The target is a STAS/SEC14 domain-containing protein from Thalassotalea, possibly a single domain of it.

Target sequence: MRESNASMHGYYQVSYENNIVIATLKGAWNENTAHAFSDDFKLEASALVANNWGHIVYLCDWEMGVPGVDKILESLVAWCIDNGLTHAAHVVGKSKITEKYAGKIVHSKDQIFTKQVFHDEQQALQWLSEFDYTLK

Starting nanobody binder, numbered sequentially along the chain: EVQLVESGGGLVQAGGSLGLSCSASGLLVSDASMGWYRQAPGKQREFVARIAKEGVTYYADTVKGRFTISRDNAKNTVYLQMNSLKPEDTAVYYCSSRSASLGEYWGQGTLVTVSS

This is the structural model for those sequences.
Amino acid sequence: MRESNASMHGYYQVSYENNIVIATLKGAWNENTAHAFSDDFKLEASALVANNWGHIVYLCDWEMGVPGVDKILESLVAWCIDNGLTHAAHVVGKSKITEKYAGKIVHSKDQIFTKQVFHDEQQALQWLSEFDYTLK
Amino acid sequence: EVQLVESGGGLVQAGGSLGLSCSASGLLVSDASMGWYRQAPGKQREFVARIAKEGVTYYADTVKGRFTISRDNAKNTVYLQMNSLKPEDTAVYYCSSRSASLGEYWGQGTLVTVSS
């Protein structure tokens, strides 16, 4: 598990279990936090790049970031897809702003990557399990 | 329109070395994650090595220290240098490419046979 430090603007945790990379994003981010998250995400995901893998990200308490954050996260998503990510579940709260932002970041041809948004963690995990991505 | 063509397979004695090449057309190898996979008879295809767009390399534990993936952007070609070959390395070796913008492509494979 890797996480943000106390001097950063915003908070993240990233880890992996079995064949899923798990991330939690909170607060408002600057570019420094986004770069640190991208680096830590790649380090955790490096254990899974031998095969296809899934991702679940918790955005319920995420307040977005400054405009430069979008580009950094788009580059991370492209790296993930390039390196075996096939399915991403985005767990959002009832905030429509967070839901729109998550959809805005992700771009891919439908044939190798699918993203889906959920308001309920159990539905997200069930969806990932349909593609053999499980926490255990 | 994207094509990946493997070459360099053949018969080699255990302990020997062999170099595989993957020539790409319709994409630049610098713009994709490039990989090598292998499939032995009666087994599932397995990961061998990958070189990410930024140049970071990844290896299966079974080949780490013996195999090296590299690429030559000027020749638009990816290589797999295989040293200290073992009979269990016998397989059809496939080149692959994956990128968010272009999708995923596979070559037709090249057979490597390692005799004891």

All structures and binding effects here come from computational prediction, not laboratory measurement.

Trial 1. What is the predicted binding outcome of R50K with L102Y?

Result: An improvement. In the binder's CDR2, K50 keeps arginine's hydrogen bond to the backbone of target V49 but gives up its packing on target N83. In CDR3, L102 only grazes target K109 and Q111, and Y102 finds no lasting partner. Binder K53 also loses its salt bridge to target D82, so the contacts do not explain the gain. Both substitutions carry forward into the reference, the best design so far.

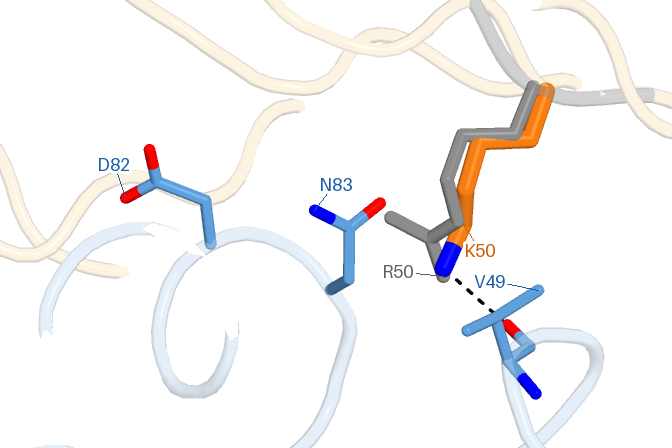
R50K is shown with target V49, D82 and N83, with the old side chain gray, the new one orange and target residues blue. These views use one predicted model apiece and draw its polar contacts as dashes; the text goes by what most predictions agree on, which may be fewer bonds.

Trial 2. Are R98E and G103V predicted to make the binder–target association less stable?

Result: Yes, much less stable, and no reliable pose emerges. In the reference, CDR3 residue R98 hydrogen-bonds to the backbone of target I81, L85 and I112 and packs against D82, G84 and I112. Glutamate cannot donate such bonds and would bring negative charge near target D82, a plausible cause. Valine also adds bulk where G103 brushes target I112. The reference stays.

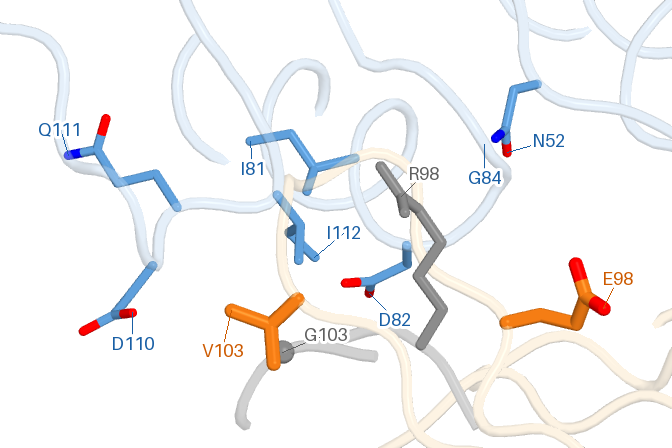
R98E and G103V are overlaid on the earlier pose, near target I81, D82, G84 and I112.

Trial 3. How would you characterise predicted binding after A100T and G103T?

Result: Severely impaired, with no dependable placement of the binder. The reference's A100, in CDR3, rests against target I81 while its backbone hydrogen-bonds to target D82. Threonine branches close to the backbone and might distort the loop at either position. Neither substitution is kept.

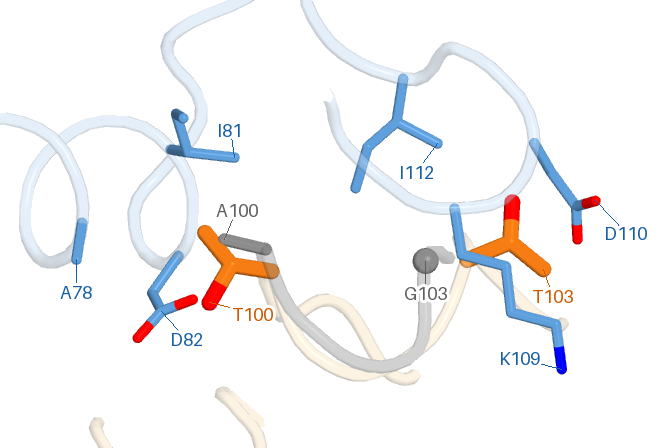
A100T and G103T appear with target A78, I81, D82 and I112.

Trial 4. Is the G103A, E104K variant expected to bind more tightly or more loosely than the reference?

Result: Far more loosely, and its pose is uncertain. Both original CDR3 residues make only glancing contact with target I112, so lost contacts explain little. The loop may need glycine's flexibility, or the charge reversal may disturb it. The reference is unchanged.

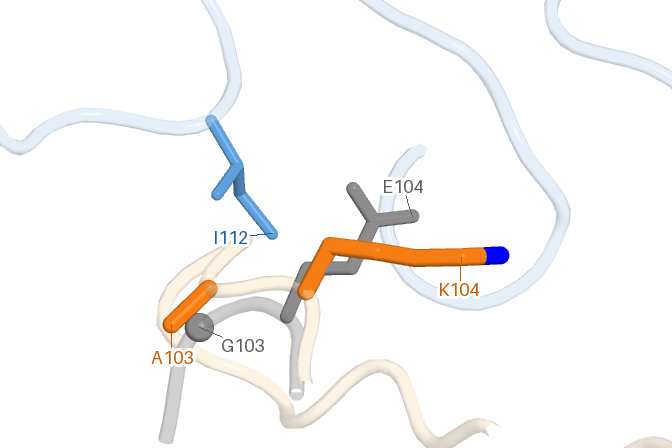
G103A and E104K are laid onto the earlier pose beside target I112.

Trial 5. Would the modelled binder bind better or worse after Y58H and A100W?

Result: Much worse. In CDR2, H58 packs against target V49 as tyrosine does. W100 keeps alanine's contacts and also reaches target A78, but S33 in the binder's CDR1 loses its packing on target D82 and its hydrogen bond to that residue's backbone. The bulky indole may nudge the binder out of position, though the smaller ring at 58 could contribute. Both are dropped.

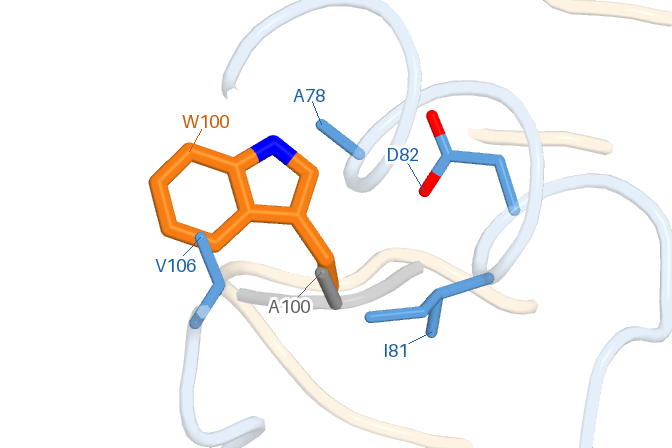
A100W is shown with target A78, I81, D82 and V106.

Trial 6. Is there any predicted binding penalty from E54D and Y58N?

Result: Yes, a penalty. In CDR2, E54 hydrogen-bonds to target W79, whereas the shorter aspartate hardly reaches it. N58 still contacts target V49, but offers less nonpolar surface than tyrosine. Either could matter, and the return of binder K53's salt bridge to target D82 does not compensate. The reference stands.

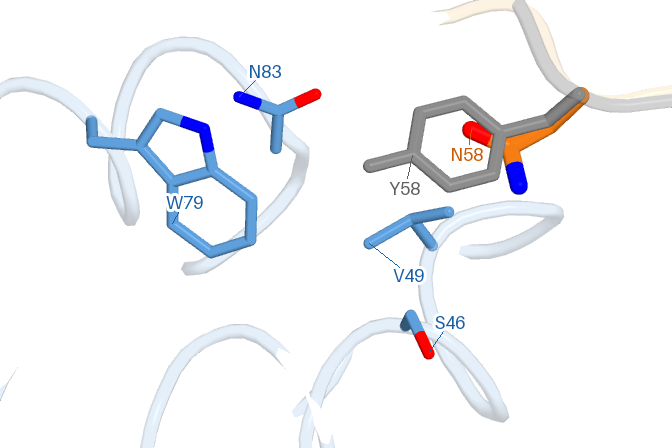
Y58N appears with target S46, V49, W79 and N83.

Trial 7. What binding outcome is predicted for R98Y with S99D?

Result: A large reduction, without a trustworthy pose. Tyrosine lacks the guanidinium group that lets R98 bond to several target backbone sites at once. Next along CDR3, S99 lightly touches target D82 and I112, so aspartate there might add charge repulsion. Neither carries forward.

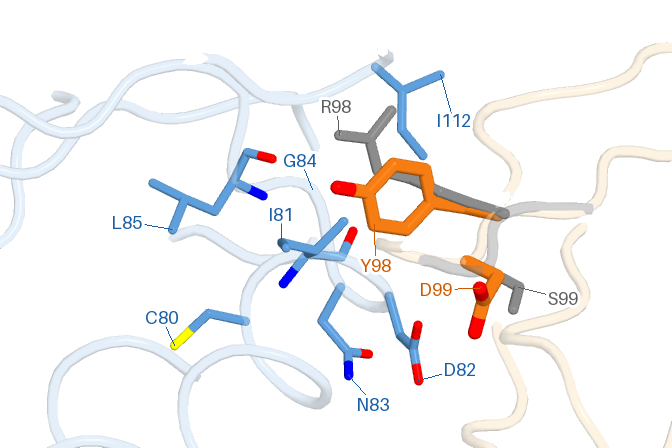
R98Y and S99D are overlaid on the earlier pose, near target I81, D82, L85 and I112.

Trial 8. Do Y58W and R98K make the modelled association less stable?

Result: Yes, it becomes less stable. W58 spreads from target V49 onto S46 and W79, and binder S33 gains a hydrogen bond to target N83. K98 still packs on target D82, but trades arginine's backbone bonds for a bond to target N52 and leaves G84 and I112. This suggests that positive charge alone cannot replace arginine's geometry. The pair is set aside.

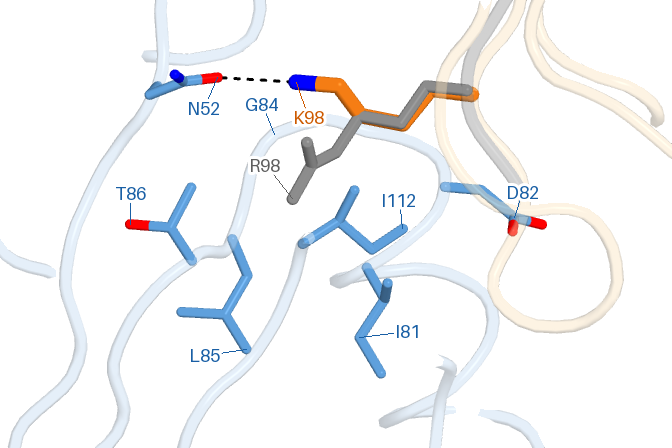
R98K is shown with target N52, I81, D82, L85 and I112.

Trial 9. How would you describe the computed binding after S33G and A100S?

Result: Impaired. S100 reproduces alanine's contacts with target I81 and D82. G33, lacking serine's side chain, loses the hydrogen bond to the target D82 backbone and most of the packing there. That is the more visible cause, although neither substitution is tested alone. The reference holds.

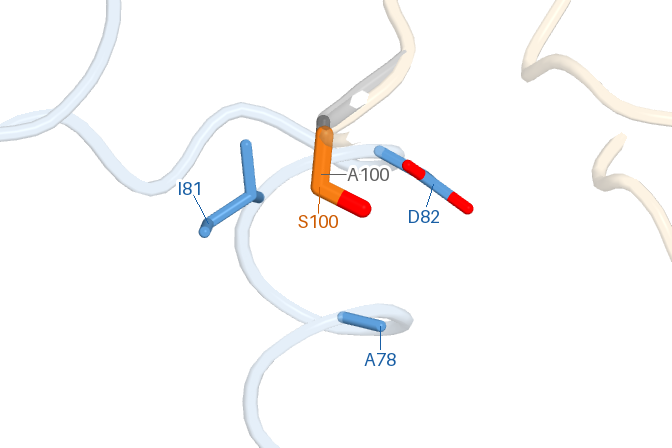
A100S appears with target A78, I81 and D82.

Trial 10. Should the E54K, R98Y variant bind more tightly or more loosely, according to the prediction?

Result: Much more loosely, with no convincing pose. Lysine cannot accept a hydrogen bond from target W79 as E54 presumably does, and tyrosine again removes R98's links to the target backbone. Both are discarded.

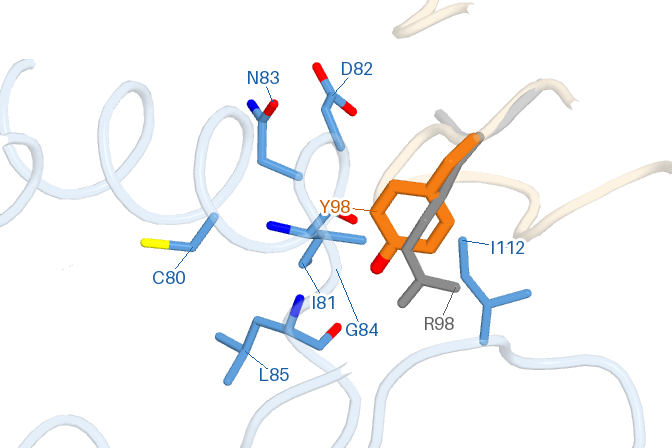
R98Y is laid onto the earlier pose among target I81, D82, G84, L85 and I112.

Trial 11. Is binding predicted to be better or worse after K50L and G103L?

Result: Far worse, and the binder cannot be placed with confidence. Leucine has no side-chain donor to replace K50's hydrogen bond to the target V49 backbone. At 103 it may also crowd the loop beside target I112. The reference remains.

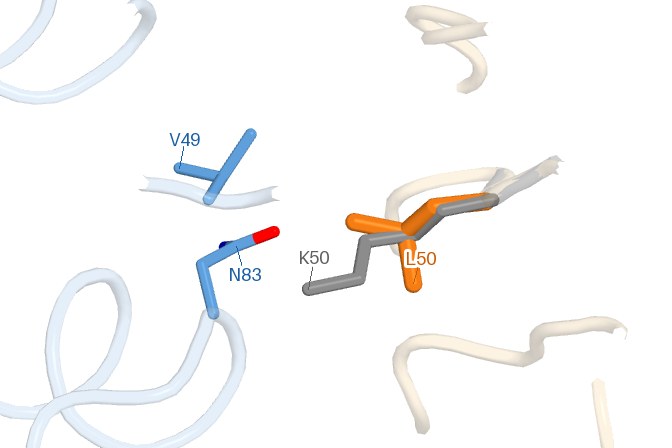
K50L is overlaid on the earlier pose with target V49 and N83.

Trial 12. Any computed binding penalty from S33V and R98K?

Result: Yes, a heavy one, with no reliable pose. Valine removes the hydroxyl that suits S33 to the polar surface around target D82. K98 retains a pose when paired with W58 in trial 8, so valine may deepen the damage here, or tryptophan may cushion it there. Neither substitution is adopted.

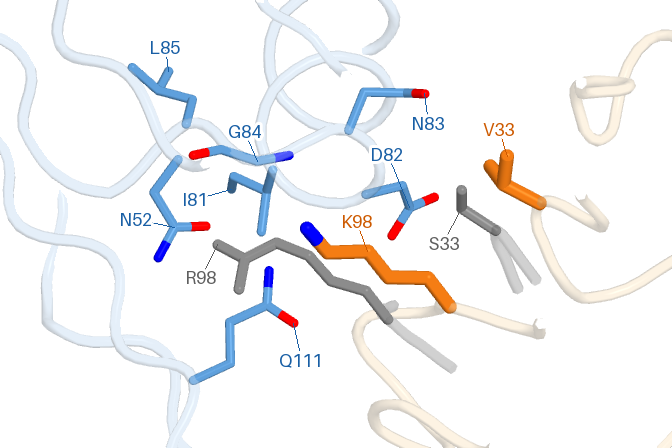
S33V and R98K are shown with target N52, I81, D82, N83 and L85.

Trial 13. What is the expected binding outcome of R98N with G103L?

Result: A steep reduction, leaving the pose unresolved. Asparagine can donate hydrogen bonds, but is probably too short to span the target backbone from I81 to I112 as R98 does. Leucine again replaces the flexible G103, so the cause cannot be assigned. The reference stays.

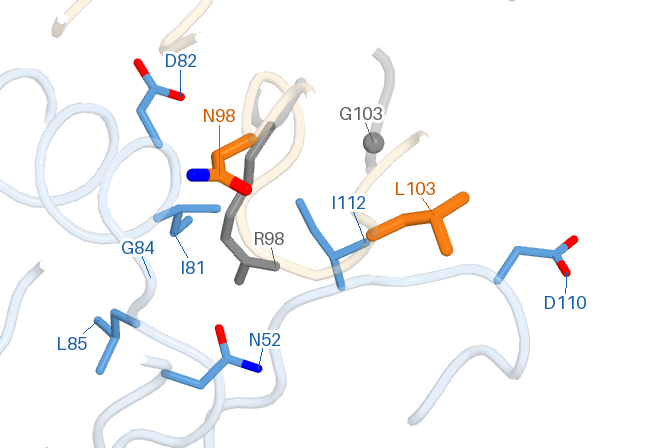
R98N and G103L are laid onto the earlier pose, near target I81, D82, L85 and I112.

Trial 14. Are R98L and A100Y expected to make the association less stable?

Result: Yes, far less stable, and no credible pose is found. Leucine offers nonpolar packing but none of arginine's side-chain hydrogen bonds. With those gone, little can be learned about how Y100 would fit against target I81. Both are dropped.

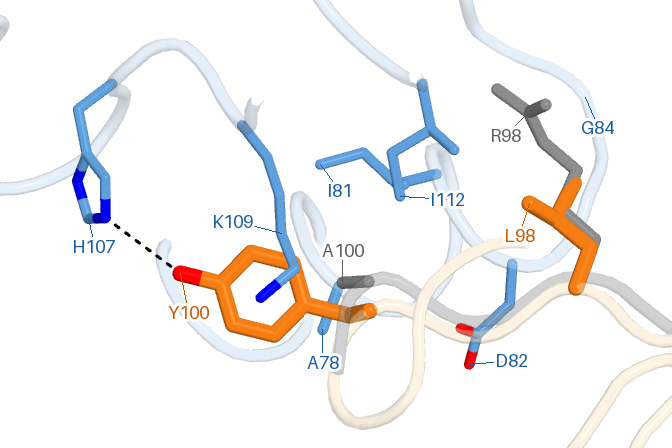
R98L and A100Y appear with target A78, I81, D82, G84 and I112.

Trial 15. How would you characterise modelled binding with S99R and A100G?

Result: Greatly impaired. R99 only skims target D82, forms no salt bridge and loses serine's light touch on target I112. G100 keeps the backbone bond to target D82 but no longer packs on I81, and may loosen the loop. New hydrogen bonds from binder S33 to target N83 and from framework Y37 to the target A50 backbone do not offset this. The reference is retained.

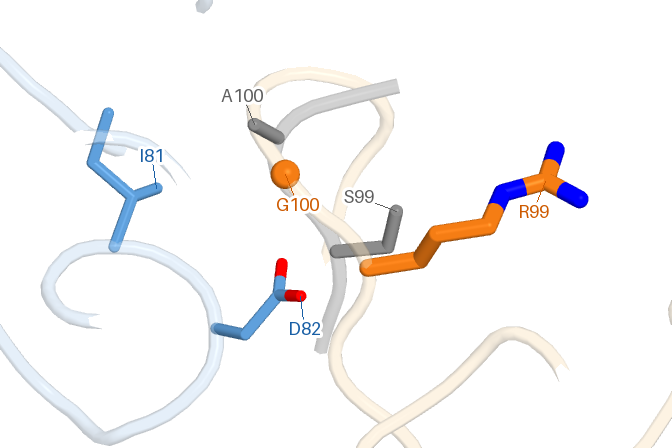
S99R and A100G are shown with target I81 and D82.

Trial 16. Is the Y58W, A100H variant predicted to bind more tightly or more loosely?

Result: More tightly than the reference. W58's broad ring covers target S46, W79 and N83 as well as V49. H100 keeps alanine's contacts and adds packing on target A78, another hydrogen bond to D82 and a backbone-to-backbone bond with K109. Binder S33 switches its hydrogen bond from the target D82 backbone to N83, and binder Y37 bonds to the target A50 backbone.

Histidine may suit this spot because it both packs and bonds to D82 through its ring, whereas W100 adds only packing. Unlike in trial 8, W58 also has R98 alongside it. The credit cannot be divided, and both substitutions join the reference.

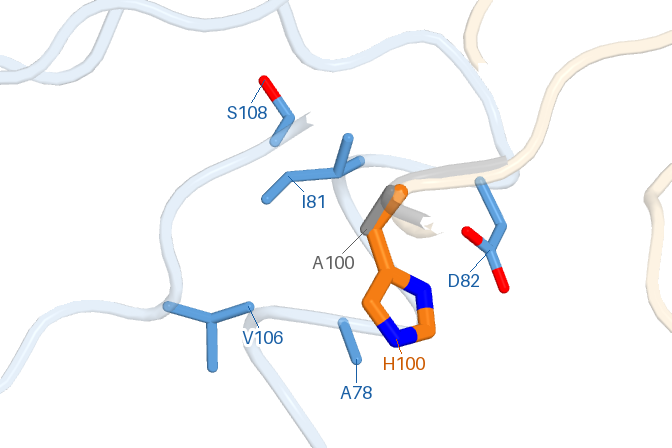
A100H appears with target A78, I81, D82, V106 and S108.

Trial 17. Would predicted binding be better or worse after W58N and H100G?

Result: Much worse, with no dependable pose. Asparagine lacks the broad face that W58 lays on target V49 and W79, and glycine removes the ring that H100 sets against target A78, I81 and D82. Shrinking both probably strips away too much contact. The reference stands.

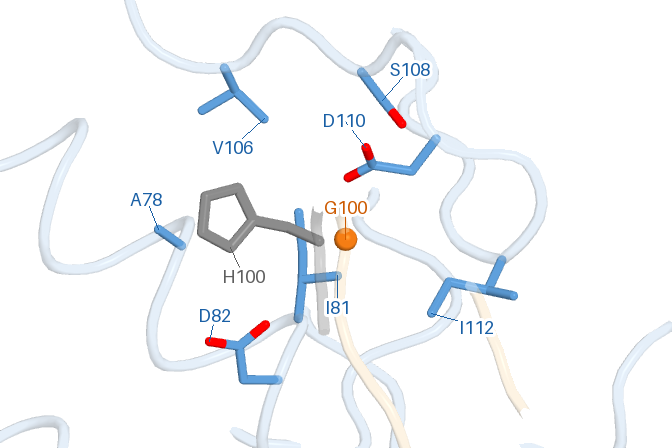
H100G is shown with target A78, I81, D82 and I112.

The best design overall comes from trial 16 and carries R50K, Y58W, A100H and L102Y. It has a confidently modelled interface and is predicted to bind far better than the starting nanobody.

Final sequence: EVQLVESGGGLVQAGGSLGLSCSASGLLVSDASMGWYRQAPGKQREFVAKIAKEGVTWYADTVKGRFTISRDNAKNTVYLQMNSLKPEDTAVYYCSSRSHSYGEYWGQGTLVTVSS

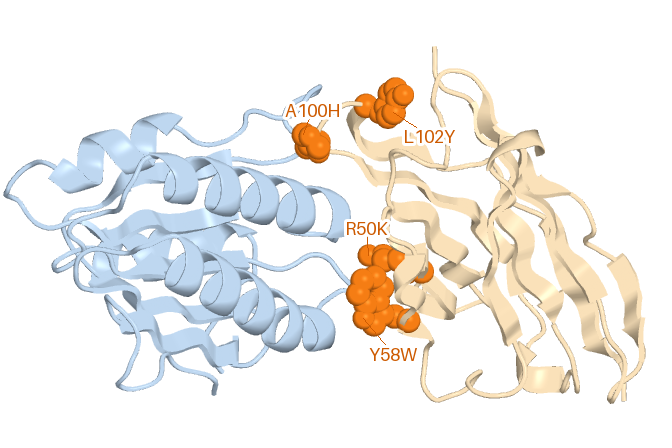
The whole final complex shows the target in pale blue, the binder in pale orange and the side chains that differ from the start as orange spheres.

The predictions favor a binder that grips the target's backbone and packs around its helical stretch from A78 to N83. Keep arginine at binder 98 to reach the backbone of target I81, L85 and I112, since every variant replacing it fares worse. Histidine at 100 and tryptophan at 58 are favored together, the first combining packing with hydrogen bonding at target D82, the second covering V49 and W79.

Around these, the predictions favor a small hydroxyl side chain at binder 33, a long donor such as lysine at 50, and glutamate at 54 to reach target W79. Framework Y37 and F47 hold target A50.

Avoid negative charge near target D82, glycine at binder 100 and any side chain at 103, remembering that these warnings all rest on paired substitutions. An added contact, even a salt bridge, does not by itself ensure better predicted binding.